The binder covers a stretch of the target where an exposed β-strand runs beside a helix, a surface that mixes open backbone, hydrophobic side chains, histidines and acidic groups. The target is an HPr-rel-A system PqqD family peptide chaperone from an unclassified Thioalkalivibrio, possibly a single domain of it.

Target sequence: MSDNALQIVQGVHLRQCGEQWAAFHVGTGDTHLLDAVAGEILHCLRERGPLRRSDLSDCLEWDDAGGGPLAEWVAALLNHRLIREHVECLRGNAD

The starting design is a 63-residue minibinder: SIRSTIRHAGGWYLLNATKRYPSGQIVTVLTSSKSERRIRRMRRRVIRNFREMSPEETIRAFQ

Co-folded model of the target and the binder:
């Protein structure tokens, strides 16, 4: 799949509740209840900005990184519009 | 409407369950476990809560 950098969607707010997390999208009012793994992914992206999947895996220090559970988590977060791919605009020169 | 999936990768099972309420509000539960039995039990509990509870009650029950 693509290796574009991933970033947290603007308007998404995170709260940690013990080991669990909640993500709220202020524009839609949607609520996403997350376990520690999903929450740490979003927290990392919020703190460190856009990261490729490989960079994200390093940030999380996962022993079995390499497209397994991380890929499934990323797919789920993309599907729920909590994260998006940061696609460099090829038409946007440095004017 | 209620949708749920369980995906397995790298020894983990990922539950992705979502309900869209008549108000338009969406509540999602994303959680994981290394135990297939545990994640399937969680899915049954989440679906029951979605079916029987308000969005606010479902959120509280998850925590």
């Amino acid at each position: 799949m693509s290796d574009n950098a991933l970033q947290i969607v603007q308007g998404v707010h995170l709260r940690q509740c013990g080991e669990q997390w909640a993500a709220f999208h202020v524009g839609t009012g949607d609520t996403h209840l997350l376990d520690a793994v999903a929450g740490e992914i979003l927290h990392c992206l919020r703190e460190r900005g856009p990261l490729r999947r490989s960079d994200l895996s390093d940030c999380l220090e996962w022993d079995d990184a390499g497209g397994g559970p991380l890929a499934e988590w990323v797919a789920a977060l993309l599907n729920h519009r909590l994260i998006r791919e940061h696609v460099e605009c090829l038409r946007g020169n440095a004017d | 409407s209620i949708r749920s999936t369980i995906r397995h990768a790298g020894g983990w099972y990922l539950l992705n369950a979502t309900k869209r309420y008549p108000s338009g509000q969406i509540v999602t539960v994303l959680t994981s476990s290394k135990s297939e039995r545990r994640i399937r039990r969680m899915r049954r509990r989440v679906i029951r809560n979605f079916r029987e509870m308000s969005p606010e009650e479902t959120i509280r029950a998850f925590q």

Every structure and binding outcome here is computed, and none comes from a measurement.

In the starting model, the binder's third strand pairs with the target's backbone from Asp30 to Asp35. Its first two strands face Pro69, Glu72, Trp73 and His80 on the target's helix, while its second helix rests against target Gln20, Thr31 and Leu33. Each variant is made from, and compared with, the best design so far, called the template.

Does F62G leave the binder's predicted affinity intact?

Prediction: Yes, affinity is about the same. Phe62, in the binder's second helix, lies against target Gln20 and Leu33. Glycine only grazes them, and binder Ile59 also loses touch with Leu33. The contacts do not explain why removing a whole ring costs so little. The template keeps Phe62.

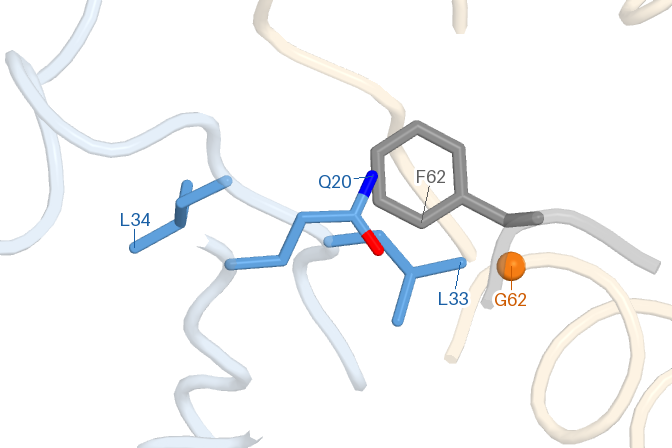
F62G beside target Gln20, Leu33 and Leu34, with the old side chain in gray, the new one in orange and target residues in blue. Dashes in these pictures mark polar contacts in a single prediction; some don't hold up in repeat predictions, and the text doesn't count them.

Imagine a variant that differs from the template only by I26V. How would its modelled affinity compare?

Prediction: Comparable, roughly unchanged. In the binder's third strand, either residue touches target Asp30 and uses its backbone to hydrogen-bond to target Asp30 and Thr31. Valine keeps isoleucine's strand-friendly β-branching, and the missing carbon appears dispensable. The substitution is not kept.

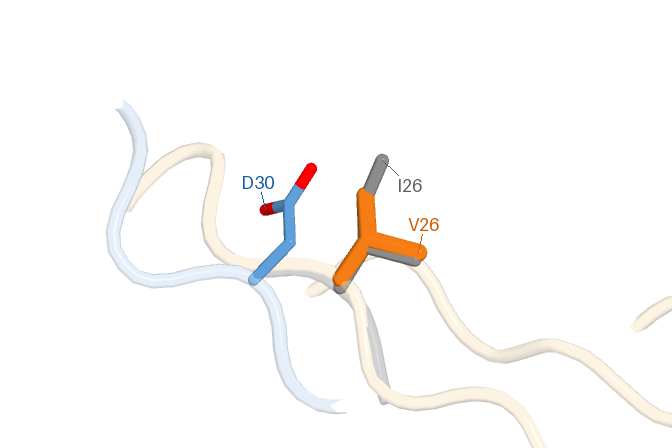
I26V next to target Asp30.

What's the verdict on I26T together with F62W?

Prediction: Favourable, with better modelled binding. Binder Thr26 retains the backbone bonds and adds a hydrogen bond to target Asp30, a carboxylate that plausibly suits a hydroxyl better than a hydrocarbon. Binder Trp62 still meets target Gln20 and Leu33, now reaches Leu34, and hydrogen-bonds to the backbone of target Trp21 and Leu34. Nearby, binder Val27 gains contact with target Leu33, and binder Thr31 bonds to target Asp35. The substitutions arrive together, so neither can claim the gain alone. Both enter the template.

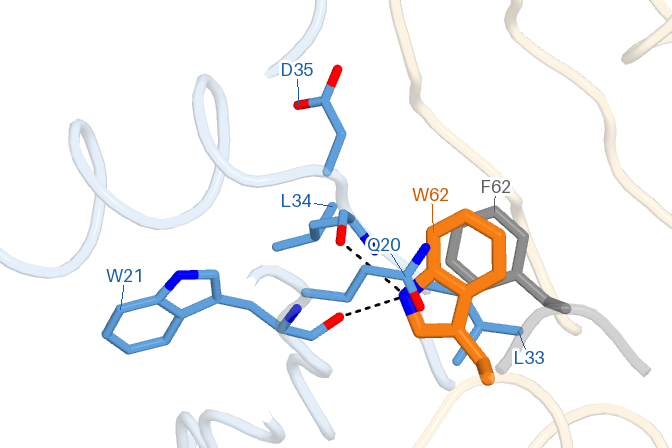
F62W among target Gln20, Trp21, Leu33, Leu34 and Asp35.

Does W12R improve complementarity with the target?

Prediction: No, computed binding is essentially unchanged. Trp12, in the binder's second strand, leans on target Pro69, whereas arginine finds no lasting partner. Aromatic rings often sit well against proline, but this pairing seems to contribute little. Trp12 stays.

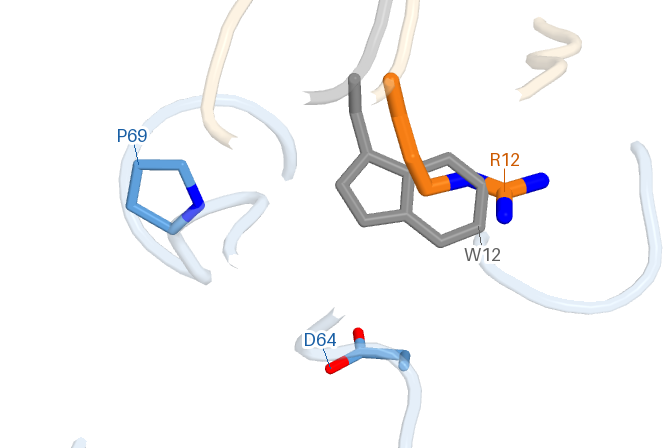
W12R near target Asp64 and Pro69.

Do G10K and S32R together leave predicted affinity intact?

Prediction: No, affinity drops. The binder's loop residue Gly10 only skims target Gly66 to Gly68, while lysine reaches Pro69. Binder Arg32 replaces serine's side-chain hydrogen bond to target Asp35 with a salt bridge, and touches target Val37 as well as Trp73. Binder Trp62 loses its bond to target Trp21. Long side chains may be hard to accommodate where small ones sat, though either substitution could be responsible. Neither is kept.

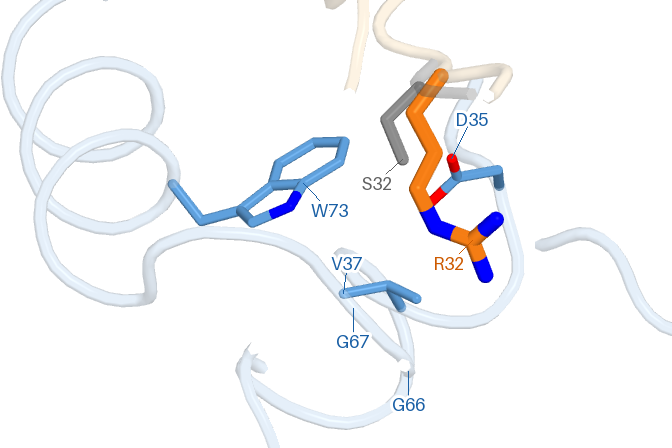
S32R with target Asp35, Val37 and Trp73.

Suppose the only change is V27H. How would the expected affinity compare?

Prediction: Far lower than the template's. Val27, in the binder's pairing strand, rests on target Leu33, and histidine meets target Thr31 instead. Hydrogen bonds from binder Thr31 to target Asp35 and from binder Trp62 to target Trp21 disappear, although new contacts form with target Gly29 and Glu72. A polar ring probably suits this hydrophobic spot poorly and unsettles the strand. The template is unchanged.

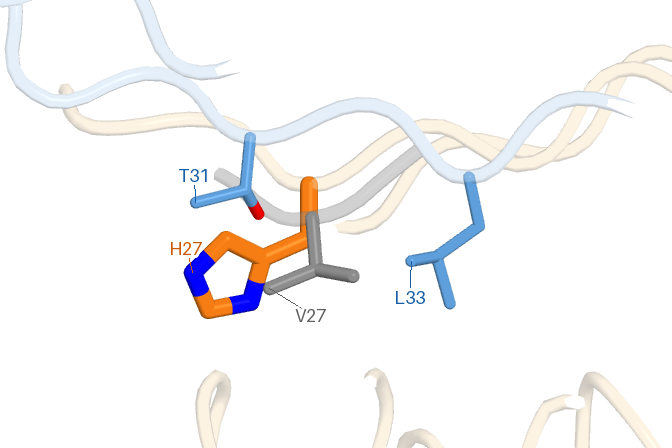
V27H beside target Thr31 and Leu33.

What's the verdict on L30K?

Prediction: Unfavourable, with weaker modelled binding. Leu30, further along the same binder strand, nestles among target Leu34, Trp73 and His80. Lysine keeps the backbone pairing, also reaches target His32, Leu77 and Leu82, and hydrogen-bonds to His80. However, His80 loses its bond with binder Asn16 and its contact with binder Thr28. The cost of placing a charge in largely nonpolar surroundings likely outweighs the extra reach. Leu30 stays.

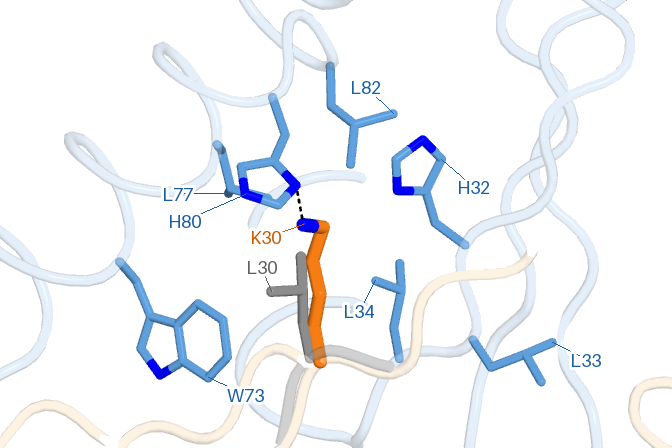
L30K among target His32, Leu34, Trp73, Leu77, His80 and Leu82.

Does V27L improve complementarity at the interface?

Prediction: Yes, computed binding improves. Where binder Val27 touches only target Leu33, leucine spans target Thr31 and Leu33. Binder Leu14 also gains contact with target Glu72, and binder Gln25 with target Gly29. Histidine reaches that same threonine and fares badly, so the benefit seems to come from extending the side chain while keeping it hydrophobic and against Leu33. Leu27 joins the template.

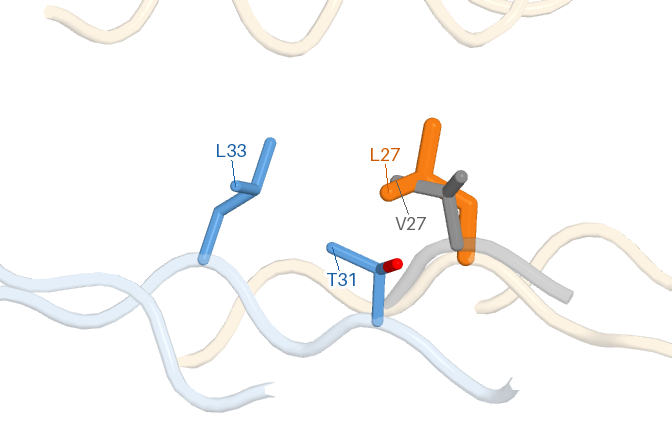
V27L beside target Thr31 and Leu33.

Does A9V preserve the predicted affinity?

Prediction: Yes, affinity is intact. Ala9, in the binder's first strand, touches target Glu72, and so does valine. The added methyl groups find no new partner, and the template keeps alanine.

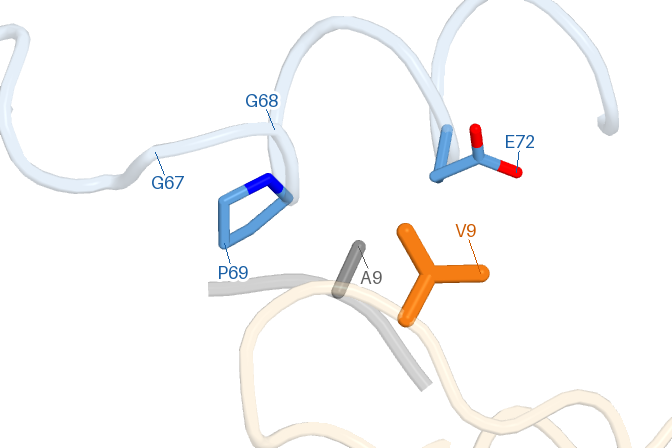
A9V near target Gly67, Gly68, Pro69 and Glu72.

Picture the template with A9R instead. How would its modelled affinity compare?

Prediction: Roughly unchanged. Binder Arg9 lies against target Glu72 as alanine does, with no salt bridge despite the opposite charges. The position appears tolerant of both size and charge, and Ala9 again stays.

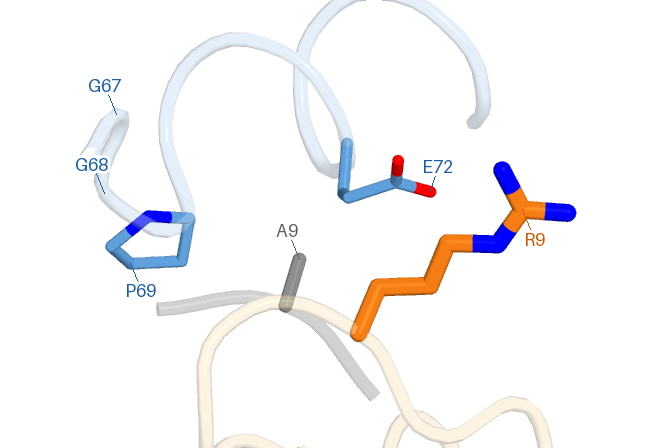
A9R near target Gly67, Gly68, Pro69 and Glu72.

What's the verdict on W62F?

Prediction: Neutral, with computed binding about the same. Phenylalanine at binder position 62 covers target Gln20, Leu33 and Leu34 as tryptophan does, but cannot hydrogen-bond to the Leu34 backbone. That bond therefore seems dispensable. This hints that I26T matters more in the earlier pair, although the template has since changed at position 27. Trp62 is retained.

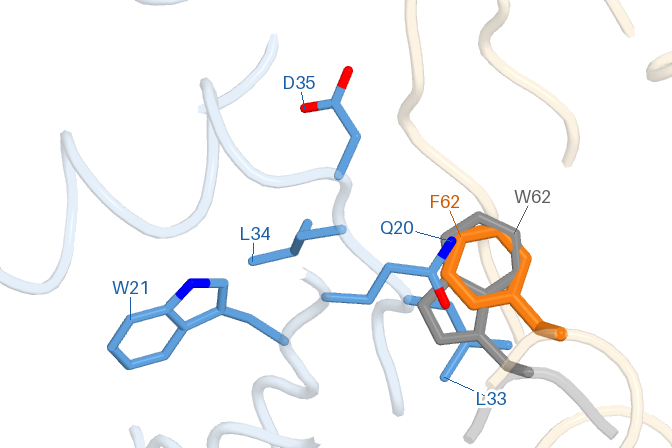
W62F among target Gln20, Trp21, Leu33, Leu34 and Asp35.

Does Q25F make a better fit with the target?

Prediction: No, modelled binding is much the same. Gln25, early in the binder's third strand, touches target Gly29, and phenylalanine spreads across target Gly29, Asp30 and Thr31. This rather polar patch may offer an aromatic ring little reward for covering it. Gln25 stays.

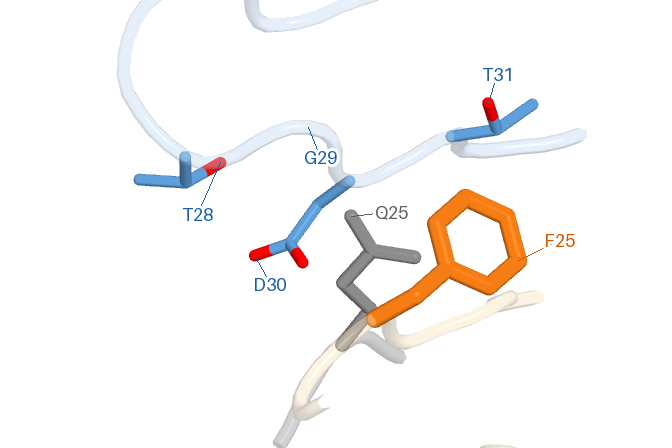
Q25F alongside target Thr28, Gly29, Asp30 and Thr31.

Does predicted affinity hold up under R7N combined with Q25Y?

Prediction: No, affinity drops. Arg7, in the binder's first strand, just brushes target Glu72, and asparagine makes no consistent contact. Binder Tyr25 gives up glutamine's contact with target Gly29 for a hydrogen bond to target Thr31, while binder Thr26 loses its side-chain bond to target Asp30. That loss, or the removal of a positive charge near Glu72, could explain the decline. Neither substitution is carried forward.

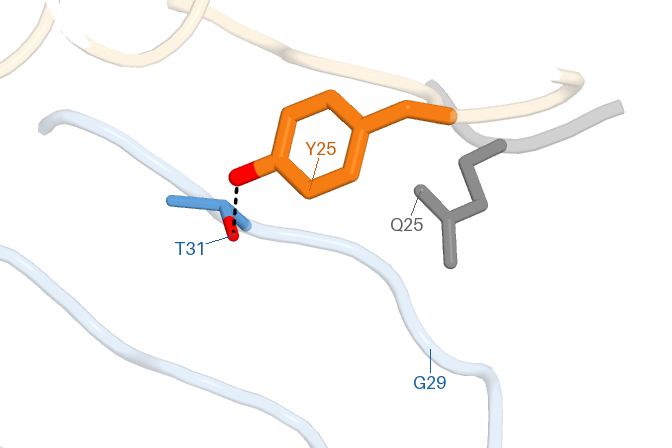
Q25Y near target Gly29 and Thr31, with the old binder laid onto the new pose.

Imagine a variant carrying only L14I. How would its expected affinity compare?

Prediction: Higher than the template's. In the binder's second strand, both leucine and isoleucine sit against target Glu72 and Trp73, so the contacts do not explain the gain. One possibility is that β-branched isoleucine steadies the strand or fits the target's helix more closely. Ile14 enters the template.

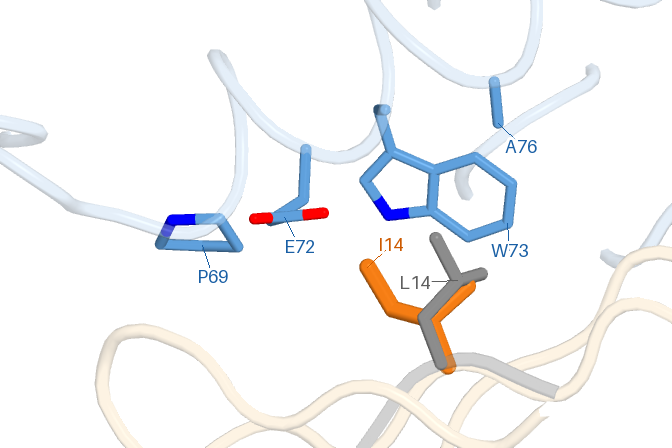
L14I facing target Pro69, Glu72, Trp73 and Ala76.

What's the verdict on T28Y plus Q63Y?

Prediction: Unfavourable, as computed binding weakens. In the pairing strand, binder Tyr28 keeps threonine's backbone bonds and its contacts with target His32 and His80, and also reaches target Asp30. At the binder's C-terminus, Tyr63 touches target Gln20 as well as Cys17. Binder Leu30 and Trp62 gain interactions too, but binder Gln25 leaves target Gly29 and binder Thr26 loses its side-chain bond to Asp30. Crowding around that aspartate is a plausible cause, though the two effects cannot be separated. Both substitutions are dropped.

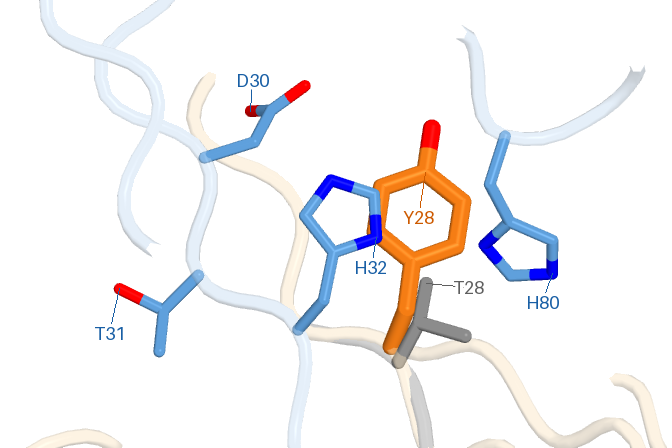
T28Y among target Asp30, Thr31, His32 and His80.

Does S32N improve complementarity with the target?

Prediction: No, modelled binding is far worse. Like serine, Asn32 at the end of the binder's third strand hydrogen-bonds to target Asp35 and touches Trp73. Binder Leu30 trades contact with target His80 for Ala76, a modest change that hardly explains so large a loss. Since the variant containing Arg32 also does worse, this site may have room only for a small residue. Ser32 stays.

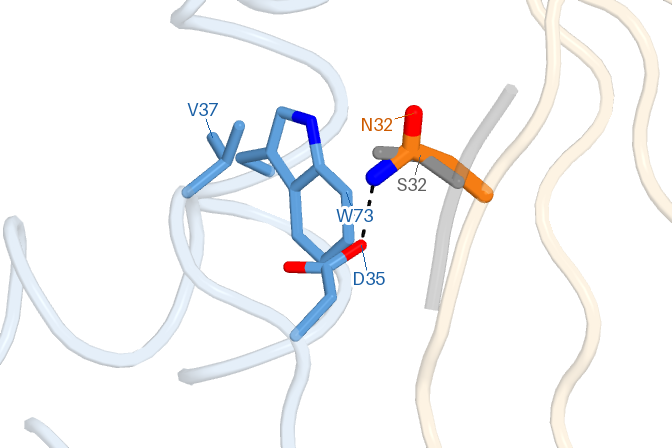
S32N with target Asp35, Val37 and Trp73.

Do V29F and T31S together leave predicted affinity intact?

Prediction: No, affinity falls. Both sit in the binder's pairing strand. Val29 rests on target Leu33, which the larger phenylalanine scarcely reaches. Binder Ser31 still touches target Asp35 but lacks threonine's hydrogen bond, perhaps because its hydroxyl is less firmly oriented. Either loss could matter, and the template keeps both original residues.

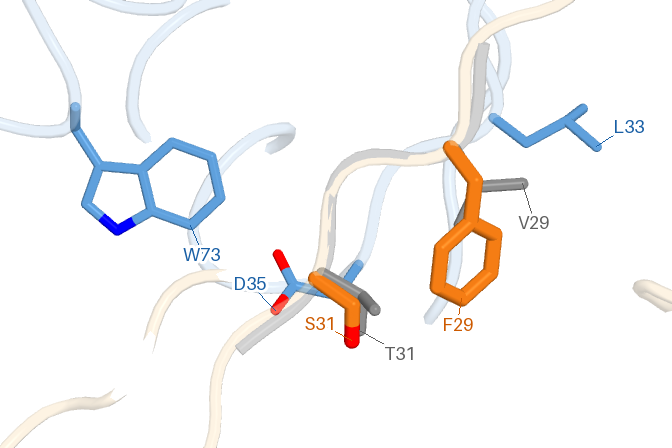
T31S and V29F near target Leu33, Asp35 and Trp73.

Consider a variant with both G10Y and Q25K. How would its modelled affinity compare?

Prediction: Lower than the template's. Binder Gly10 hardly meets the target, whereas tyrosine lies against target Gly68, Pro69 and Glu72. Binder Lys25 touches target Gly29 just as glutamine does, so the contacts offer no clear cause. The binder's loop may need glycine's backbone freedom, which would also fit the variant containing G10K, but neither case isolates position 10. The pair is not kept.

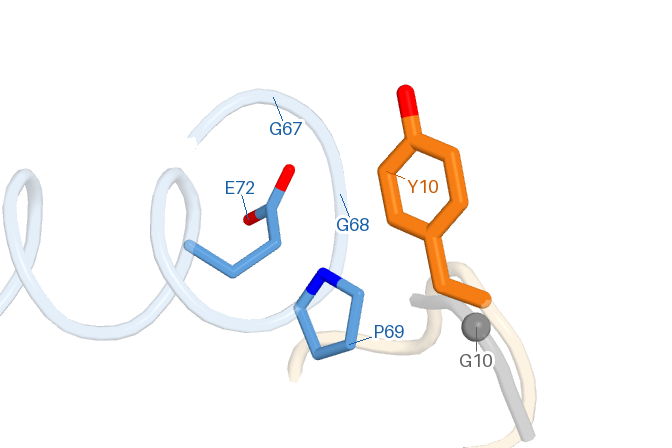
G10Y beside target Gly67, Gly68, Pro69 and Glu72.

The best design overall carries L14I, I26T, V27L and F62W. It is predicted to be far better than the starting design, and its interface is modelled with confidence.

Final sequence: SIRSTIRHAGGWYILNATKRYPSGQTLTVLTSSKSERRIRRMRRRVIRNFREMSPEETIRAWQ

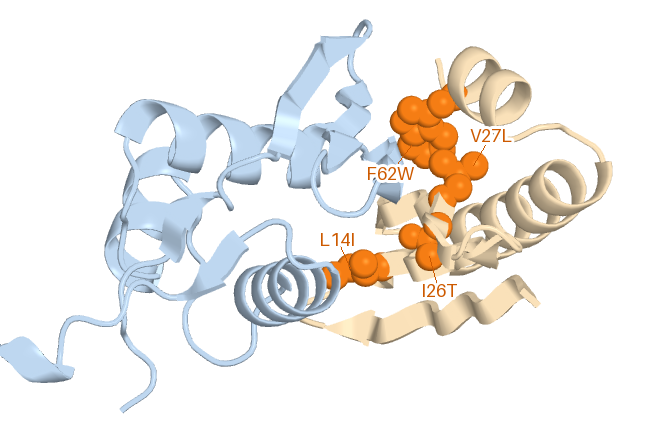
The whole final complex, with the target in pale blue, the binder in pale orange and the side chains that differ from the start as orange spheres.

The predictions favor a binder whose third strand pairs with target Asp30 to Asp35 and matches each side chain to its surroundings. On the nonpolar side, that means binder Leu27 and probably Val29 against target Leu33, and binder Leu30 among target Leu34, Trp73 and His80. Beside the aspartates, the models favor small hydroxyl-bearing residues: binder Thr26 at target Asp30, and binder Thr31 and Ser32 at target Asp35. The evidence is firmest for Ser32, since both threonines are judged from paired substitutions. Against the target's helix, binder Ile14 is preferred to leucine over Glu72 and Trp73.

Binder positions 9, 12 and 62 tolerate the replacements tried, and position 25 accepts phenylalanine. The predictions argue against histidine at binder position 27, lysine at 30 and asparagine at 32, and more tentatively against bulky residues at 10, 28 and 29. Touching more of this target does not reliably improve predicted binding, and the models favor aliphatic side chains on its hydrophobic patches with compact hydrogen-bond donors beside its aspartates.